The target, a thioredoxin family protein from a Thermoprotei archaeon, had the sequence: MVKIIEIIGSEPPCPKCRATYKIVEEVVKDLGINVRVEKRSATSREVISKYGIVITPAIAIDGVLKIIGRVPTKKEVLDLLSSN

The starting binder, a nanobody, had the sequence: DVQLVESGGGSVQAGGSLRLSCAASGRTSSIVNVAWFRQAPGKEREFVVAILRSSGYTSYADSVKGRFTISVDNAKDTVYLQMNSLKPEDTAVYYCAAIANTDRPGYVEQYWGLGTQVTVSS

A model of the two together, with the target as the first chain:
Amino acid sequence: MVKIIEIIGSEPPCPKCRATYKIVEEVVKDLGINVRVEKRSATSREVISKYGIVITPAIAIDGVLKIIGRVPTKKEVLDLLSSN
Amino acid sequence: DVQLVESGGGSVQAGGSLRLSCAASGRTSSIVNVAWFRQAPGKEREFVVAILRSSGYTSYADSVKGRFTISVDNAKDTVYLQMNSLKPEDTAVYYCAAIANTDRPGYVEQYWGLGTQVTVSS
């Protein structure tokens, strides 16, 4: 069961980052699952110390980086949140 | 999978130089970027430098700019960190990390080495 999804974006959010936030929020709502959705800045100390320099938007599941530099499809987000 | 092995750590006096190596093996063609991190005792791990393989773009932490240089030898699948003008505050375990594409299209994974100790005495 997925406990946290981190969405790593630019600050201010670029169009791809905003699209990613929306897709993730929609899938979480549709699944009705109890997962923490965290929006993180790619330049924050927390992100840089964990993942280094990543191309935004990026997604990490339970602290594990999964996608960088592209907007995921709704199906991909659904699969990531439904795995395990 | 990707395996990363750091080497080149050691002890030097302040003002000295060291060259760290990060040798990659396994699915090395899948590597997207390589980064160096460091962690001093009692401190959080901090970013040092990264290089993107596709463009050669580099980004350095402010604390090391002008003193550290990252480079790549693609023939040997090895990344280097040249550390000059070393200071006692550079003392840390240095880790190599790589972000690589997986067999699942569009997905990545991050790999870490075990680290190499750098000690800079005054």

The site comprised a target helix (Ile48 to Tyr51), the following loop (Gly52 to Ile55), a strand (Leu65 to Ile68), the loop residue Arg70, and the helical residues Glu76, Asp79 and Leu80. The binder's framework residues Phe37, Arg45 and Phe47 met the first helix and loop, while its third complementarity-determining region (CDR3) lay along the strand. Numbering is sequential along each chain and follows no antibody scheme. All structures and binding effects described here were computed, not measured.

The first variant carried N101L in CDR3, where Asn101 had no steady contact with the target. Owing to this change, the complex was predicted to strengthen, and the variant became the baseline, the design on which further changes were made. Leu101 had no steady contact either, so the contacts did not explain the gain.

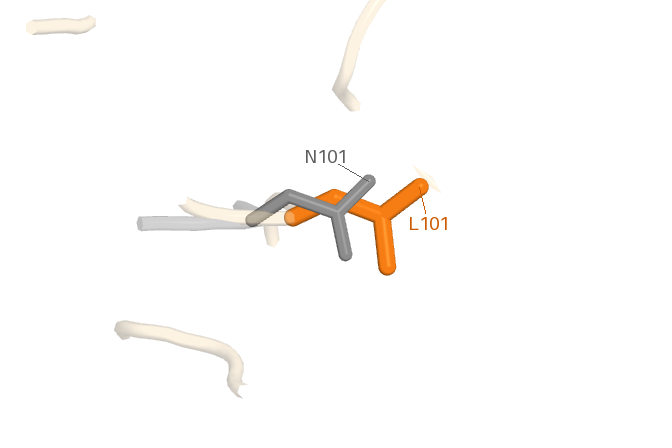
The N101L change, with the old side chain gray and the new one orange; target residues, blue in other close-ups, are too distant to be drawn. Dashes in these pictures mark polar contacts in a single prediction; a bond that most other predictions lack is treated as absent in the text.

S59N/Y107G altered CDR2 Ser59, which rested against target Ile53, and CDR3 Tyr107, which lay on target Lys66, Ile67 and Leu80. This binder was predicted to be far weaker than the baseline and could not be placed reliably on the target. Losing the aromatic ring was a plausible cause, although neither change was isolated.

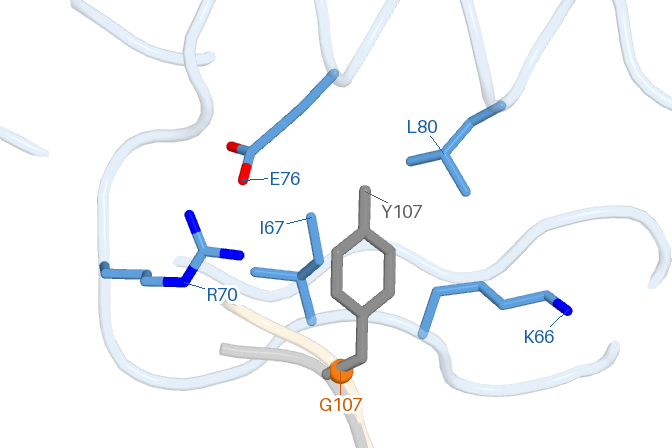
Y107G, overlaid on the earlier pose, with target Lys66, Ile67, Arg70, Glu76 and Leu80.

In S59G/V108A, the same serine changed along with CDR3 Val108, which touched target Leu65, Lys66 and Ile68 and shared a backbone hydrogen bond with Lys66. Relative to the baseline, the pair was predicted to disfavor complex formation strongly. Gly59 only grazed target Ile53, and Ala108 kept the hydrogen bond but packed against Ile68 alone. Binder Leu101 gained contact with target Ile68, binder Gly106 moved its hydrogen bond from Arg70 to Ile68, and binder Pro105 bonded to Arg70 instead. These additions apparently could not repay the lost packing.

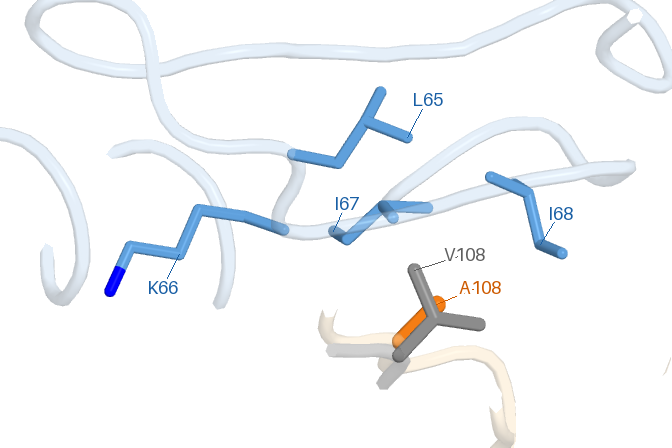
V108A beside target Leu65, Lys66, Ile67 and Ile68.

N33V/P105G replaced CDR1 Asn33, hydrogen-bonded to the backbone of target Ile53, and CDR3 Pro105, which brushed target Arg70. Carrying both changes, the modelled complex appeared much less stable than the baseline, and its geometry was uncertain. Valine's lack of a polar side chain or glycine's added flexibility may have contributed.

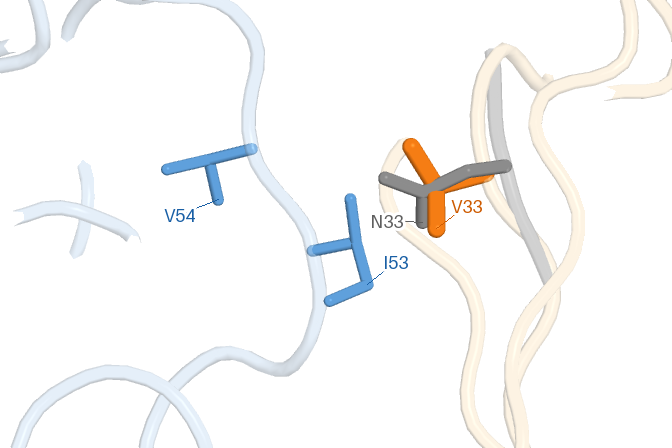
N33V, overlaid on the earlier pose, with target Ile53 and Val54.

G106H/Y107V changed CDR3 Gly106, whose backbone bonded to target Arg70, and its neighbor Tyr107, which spanned the target strand and Leu80. The pair amounted to a large downgrade in predicted binding, with no dependable bound arrangement. Histidine may have strained the loop, or valine may have lacked the tyrosine's reach.

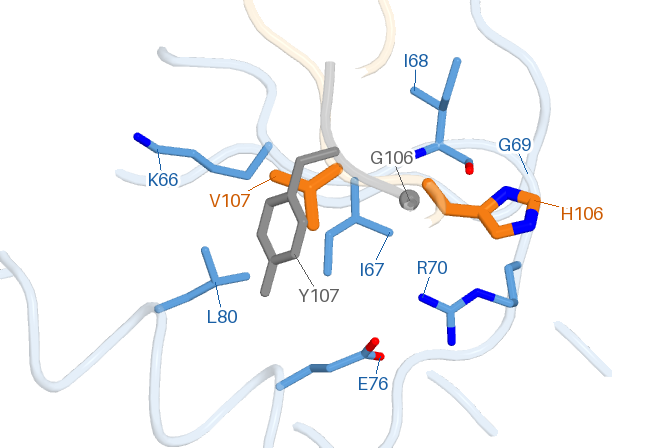
G106H/Y107V with target Lys66 through Arg70, Glu76 and Leu80.

D103R/E109K reversed the charges of Asp103 and Glu109, two CDR3 residues without lasting target contacts. Owing to these changes, the computed complex strengthened, and both joined N101L in the baseline. Arg103 still had no steady partner, and Lys109 only skimmed target Leu65. A more positive loop might have suited target Glu76 and Asp79, but no salt bridge appeared to support that reading.

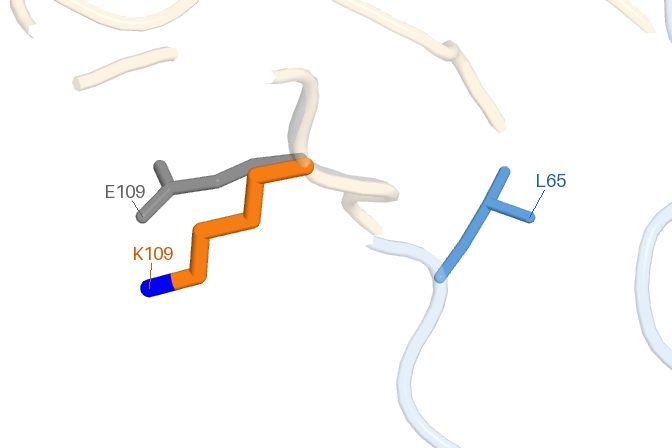
E109K beside target Leu65.

G106D then changed only the binder glycine whose backbone bonded to target Arg70. The resulting binder was predicted to be much weaker than the baseline, and its position was unresolved. Although aspartate can pair with arginine, this result and the earlier histidine variant suggested that the loop needed glycine's small size or backbone freedom.

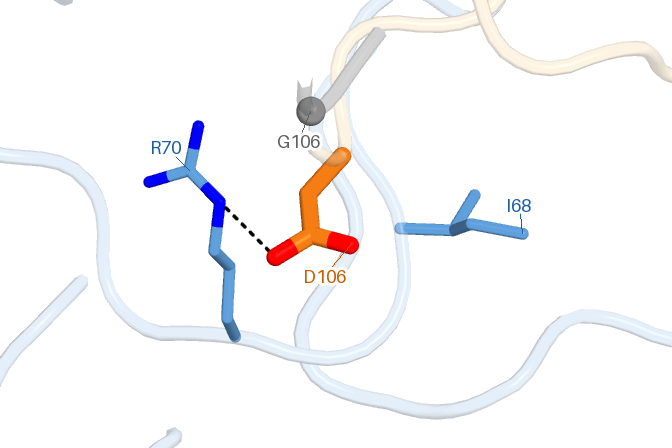
G106D with target Ile68 and Arg70.

A50M/Y107R replaced CDR2 Ala50, which sat against target Ile53, and binder Tyr107, which covered target Lys66, Ile67 and Leu80. Relative to the baseline, the changes seemed to disfavor the modelled complex sharply, leaving no trustworthy contacts. Methionine may have crowded Ile53, and arginine may have been a poor substitute for a ring on largely nonpolar surface.

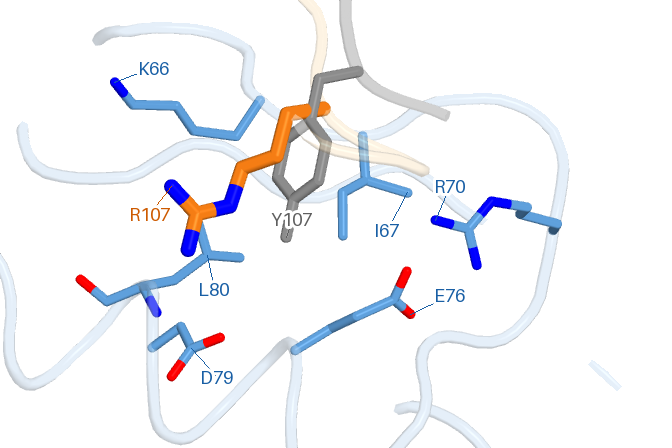
Y107R with target Lys66, Ile67, Arg70, Glu76, Asp79 and Leu80.

N33K/V108E placed charges at binder Asn33, bonded to the target Ile53 backbone, and binder Val108, which now touched target Leu65 through Ile68. With this pair, the predicted complex appeared far less stable than the baseline and had no well-defined structure. Burying glutamate among aliphatic side chains was probably costly, though the lysine could also have been responsible.

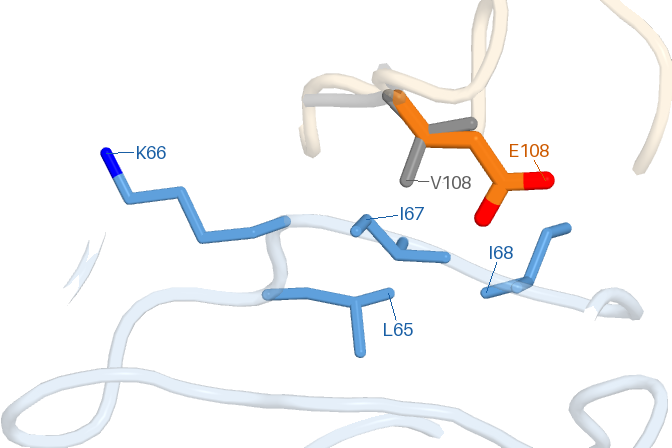
V108E, overlaid on the earlier pose, with target Leu65 through Ile68.

N33S shortened the binder side chain that bonded to the backbone of target Ile53. It could be regarded as roughly neutral for predicted binding, and the baseline kept Asn33. Ser33 made only glancing contact with Ile53, which implied that the hydrogen bond was dispensable when the replacement was small and uncharged.

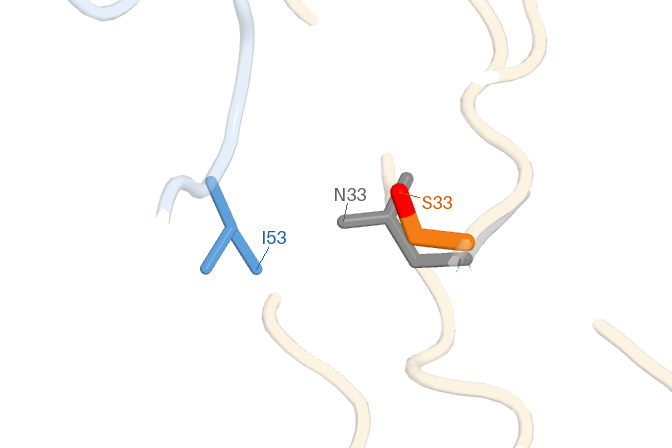
N33S beside target Ile53.

Q110L replaced CDR3 Gln110, which formed a hydrogen bond to the backbone of target Tyr51. Owing to this single change, the complex was predicted to weaken greatly, and no reliable binding mode emerged. Leucine has similar bulk but no amide, so the polar interaction probably mattered.

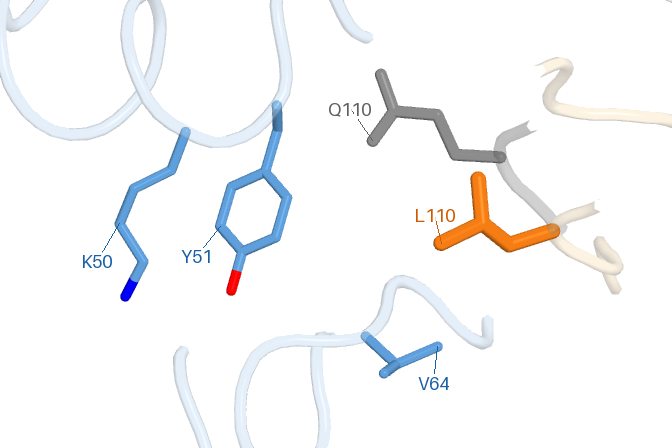
Q110L with target Lys50, Tyr51 and Val64.

R53W/K109R changed binder Arg53, a CDR2 residue without a steady target partner, and binder Lys109, in light contact with target Leu65. The binder with this pair was a far weaker predicted hit than the baseline, with an uncertain placement. The sparse original contacts did not account for so large a loss.

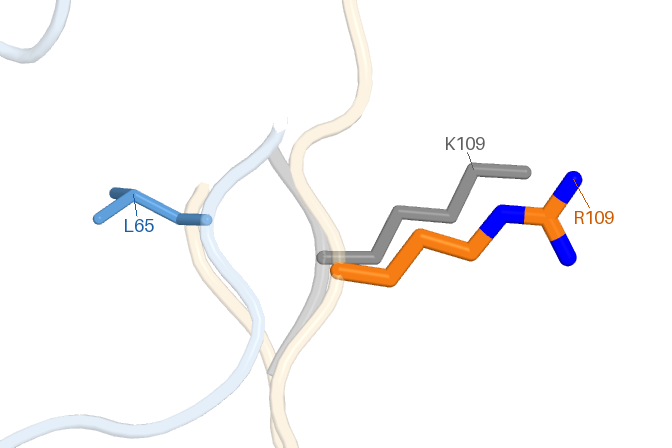
K109R beside target Leu65.

S30G removed the side chain of CDR1 Ser30, which made no persistent contact with the target. Relative to the baseline, it was predicted to favor complex formation, and it was carried forward. Gly30 likewise lacked a steady contact, so any benefit was presumably indirect, perhaps through the conformation of CDR1.

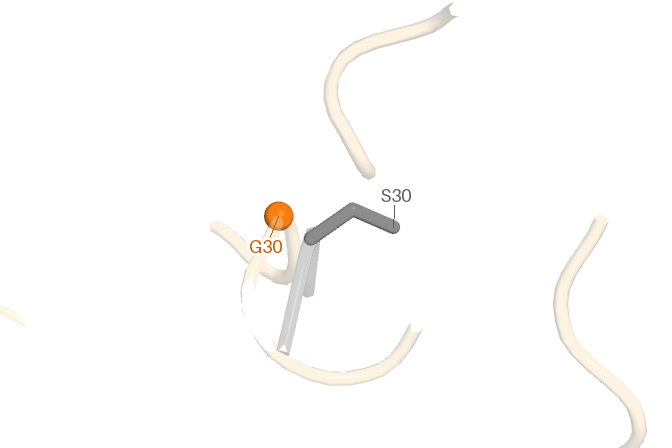
S30G, with no target residue near enough to be drawn.

I99G removed the side chain of CDR3 Ile99, which leaned on target Leu65. Carrying this change, the computed complex appeared much less stable than the baseline, and the binder had no clear position. Glycine probably left a gap in the hydrophobic packing and may have loosened the base of the loop.

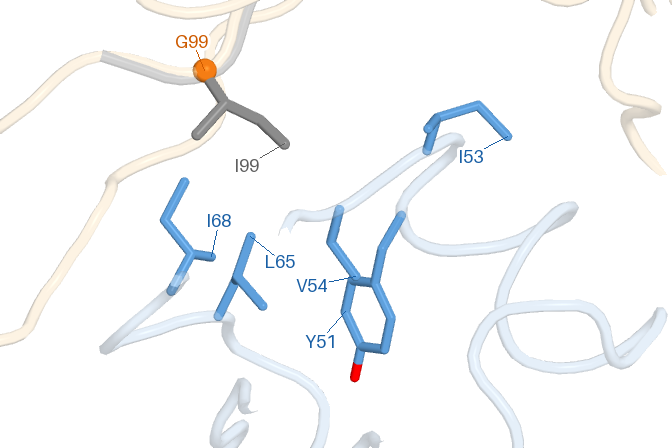
I99G, overlaid on the earlier pose, with target Tyr51, Ile53, Val54, Leu65 and Ile68.

N33D exchanged the amide of binder Asn33, bonded to the target Ile53 backbone, for a carboxylate. This was a severe downgrade to predicted binding, and no contacts could be assigned with confidence. Because serine had been tolerated without the hydrogen bond, the likelier cause was a charge placed against the target's backbone and nonpolar side chains.

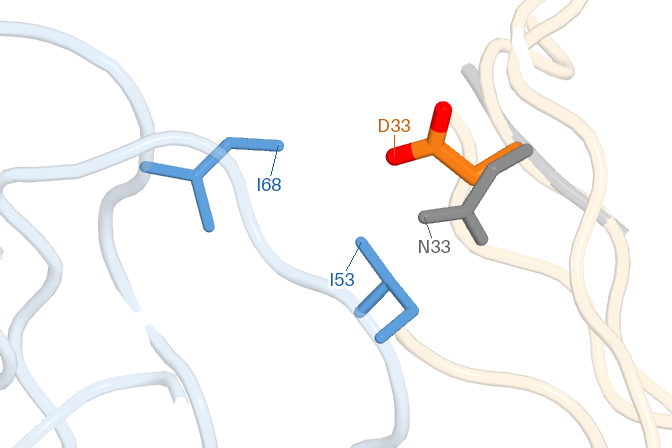
N33D, overlaid on the earlier pose, with target Ile53 and Ile68.

I99L/Y107I altered binder Ile99, against target Leu65, and binder Tyr107, against target Lys66, Ile67 and Leu80. Owing to the pair, the modelled complex weakened greatly and lacked a dependable structure. Both replacements were hydrophobic, which suggested that shape also mattered at one or both positions.

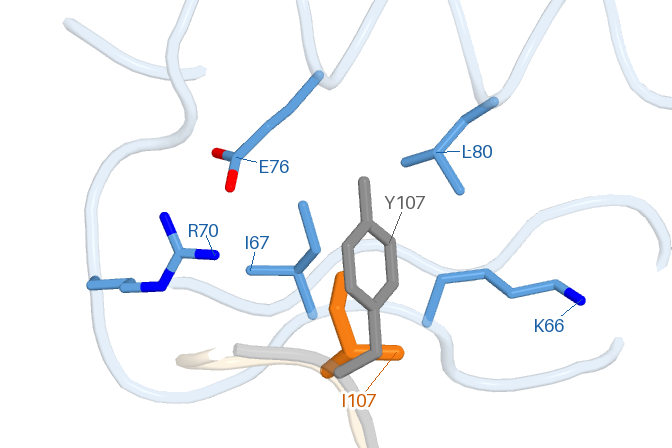
Y107I with target Lys66, Ile67, Arg70, Glu76 and Leu80.

S55D introduced a charge at CDR2 Ser55, which had no regular contact with the target. This binder was predicted to be far weaker than the baseline. Asp55 also lacked a steady contact, and binder Tyr107 gained one with target Glu76, so the contacts left the loss unexplained.

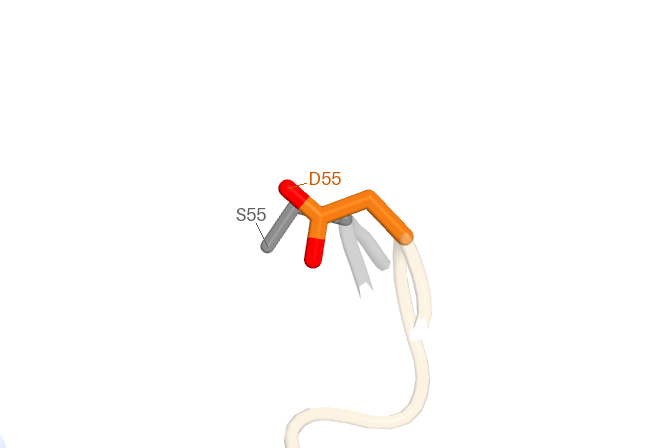
S55D, with no target residue near enough to be drawn.

The best design overall carried S30G/N101L/D103R/E109K and was predicted to bind far better than the starting nanobody. Its sequence was: DVQLVESGGGSVQAGGSLRLSCAASGRTSGIVNVAWFRQAPGKEREFVVAILRSSGYTSYADSVKGRFTISVDNAKDTVYLQMNSLKPEDTAVYYCAAIALTRRPGYVKQYWGLGTQVTVSS

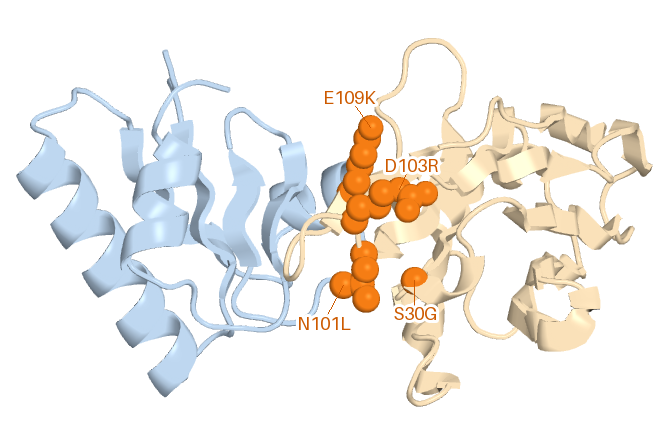
The final complex, with the target pale blue, the binder pale orange and the side chains that differ from the start as orange spheres.

Taken together, the predictions favored a binder that covered two largely nonpolar patches and made hydrogen bonds to the target backbone. Binder Phe37, Phe47, Ala50 and Ser59 covered the patch from target Ile48 to Ile53, while binder Arg45, Gln110 and Asn33 bonded to the backbones of target Ser49, Tyr51 and Ile53, respectively. Binder Val32, Ile99, Tyr107 and Val108 covered the target strand, with the backbones of Val108 and Gly106 bonded to target Lys66 and Arg70. The predicted gains all came from peripheral positions with little or no direct contact.

At the interface itself, the predictions favored hydrophobic bulk at binder position 99, glycine at 106, glutamine at 110 and a small, neutral polar residue at 33. They also supported keeping the aromatic Tyr107 and branched Val108, although these were changed only in pairs. They argued against trimming the side chains that covered the target strand, and against aspartate at binder positions 33, 55 and 106.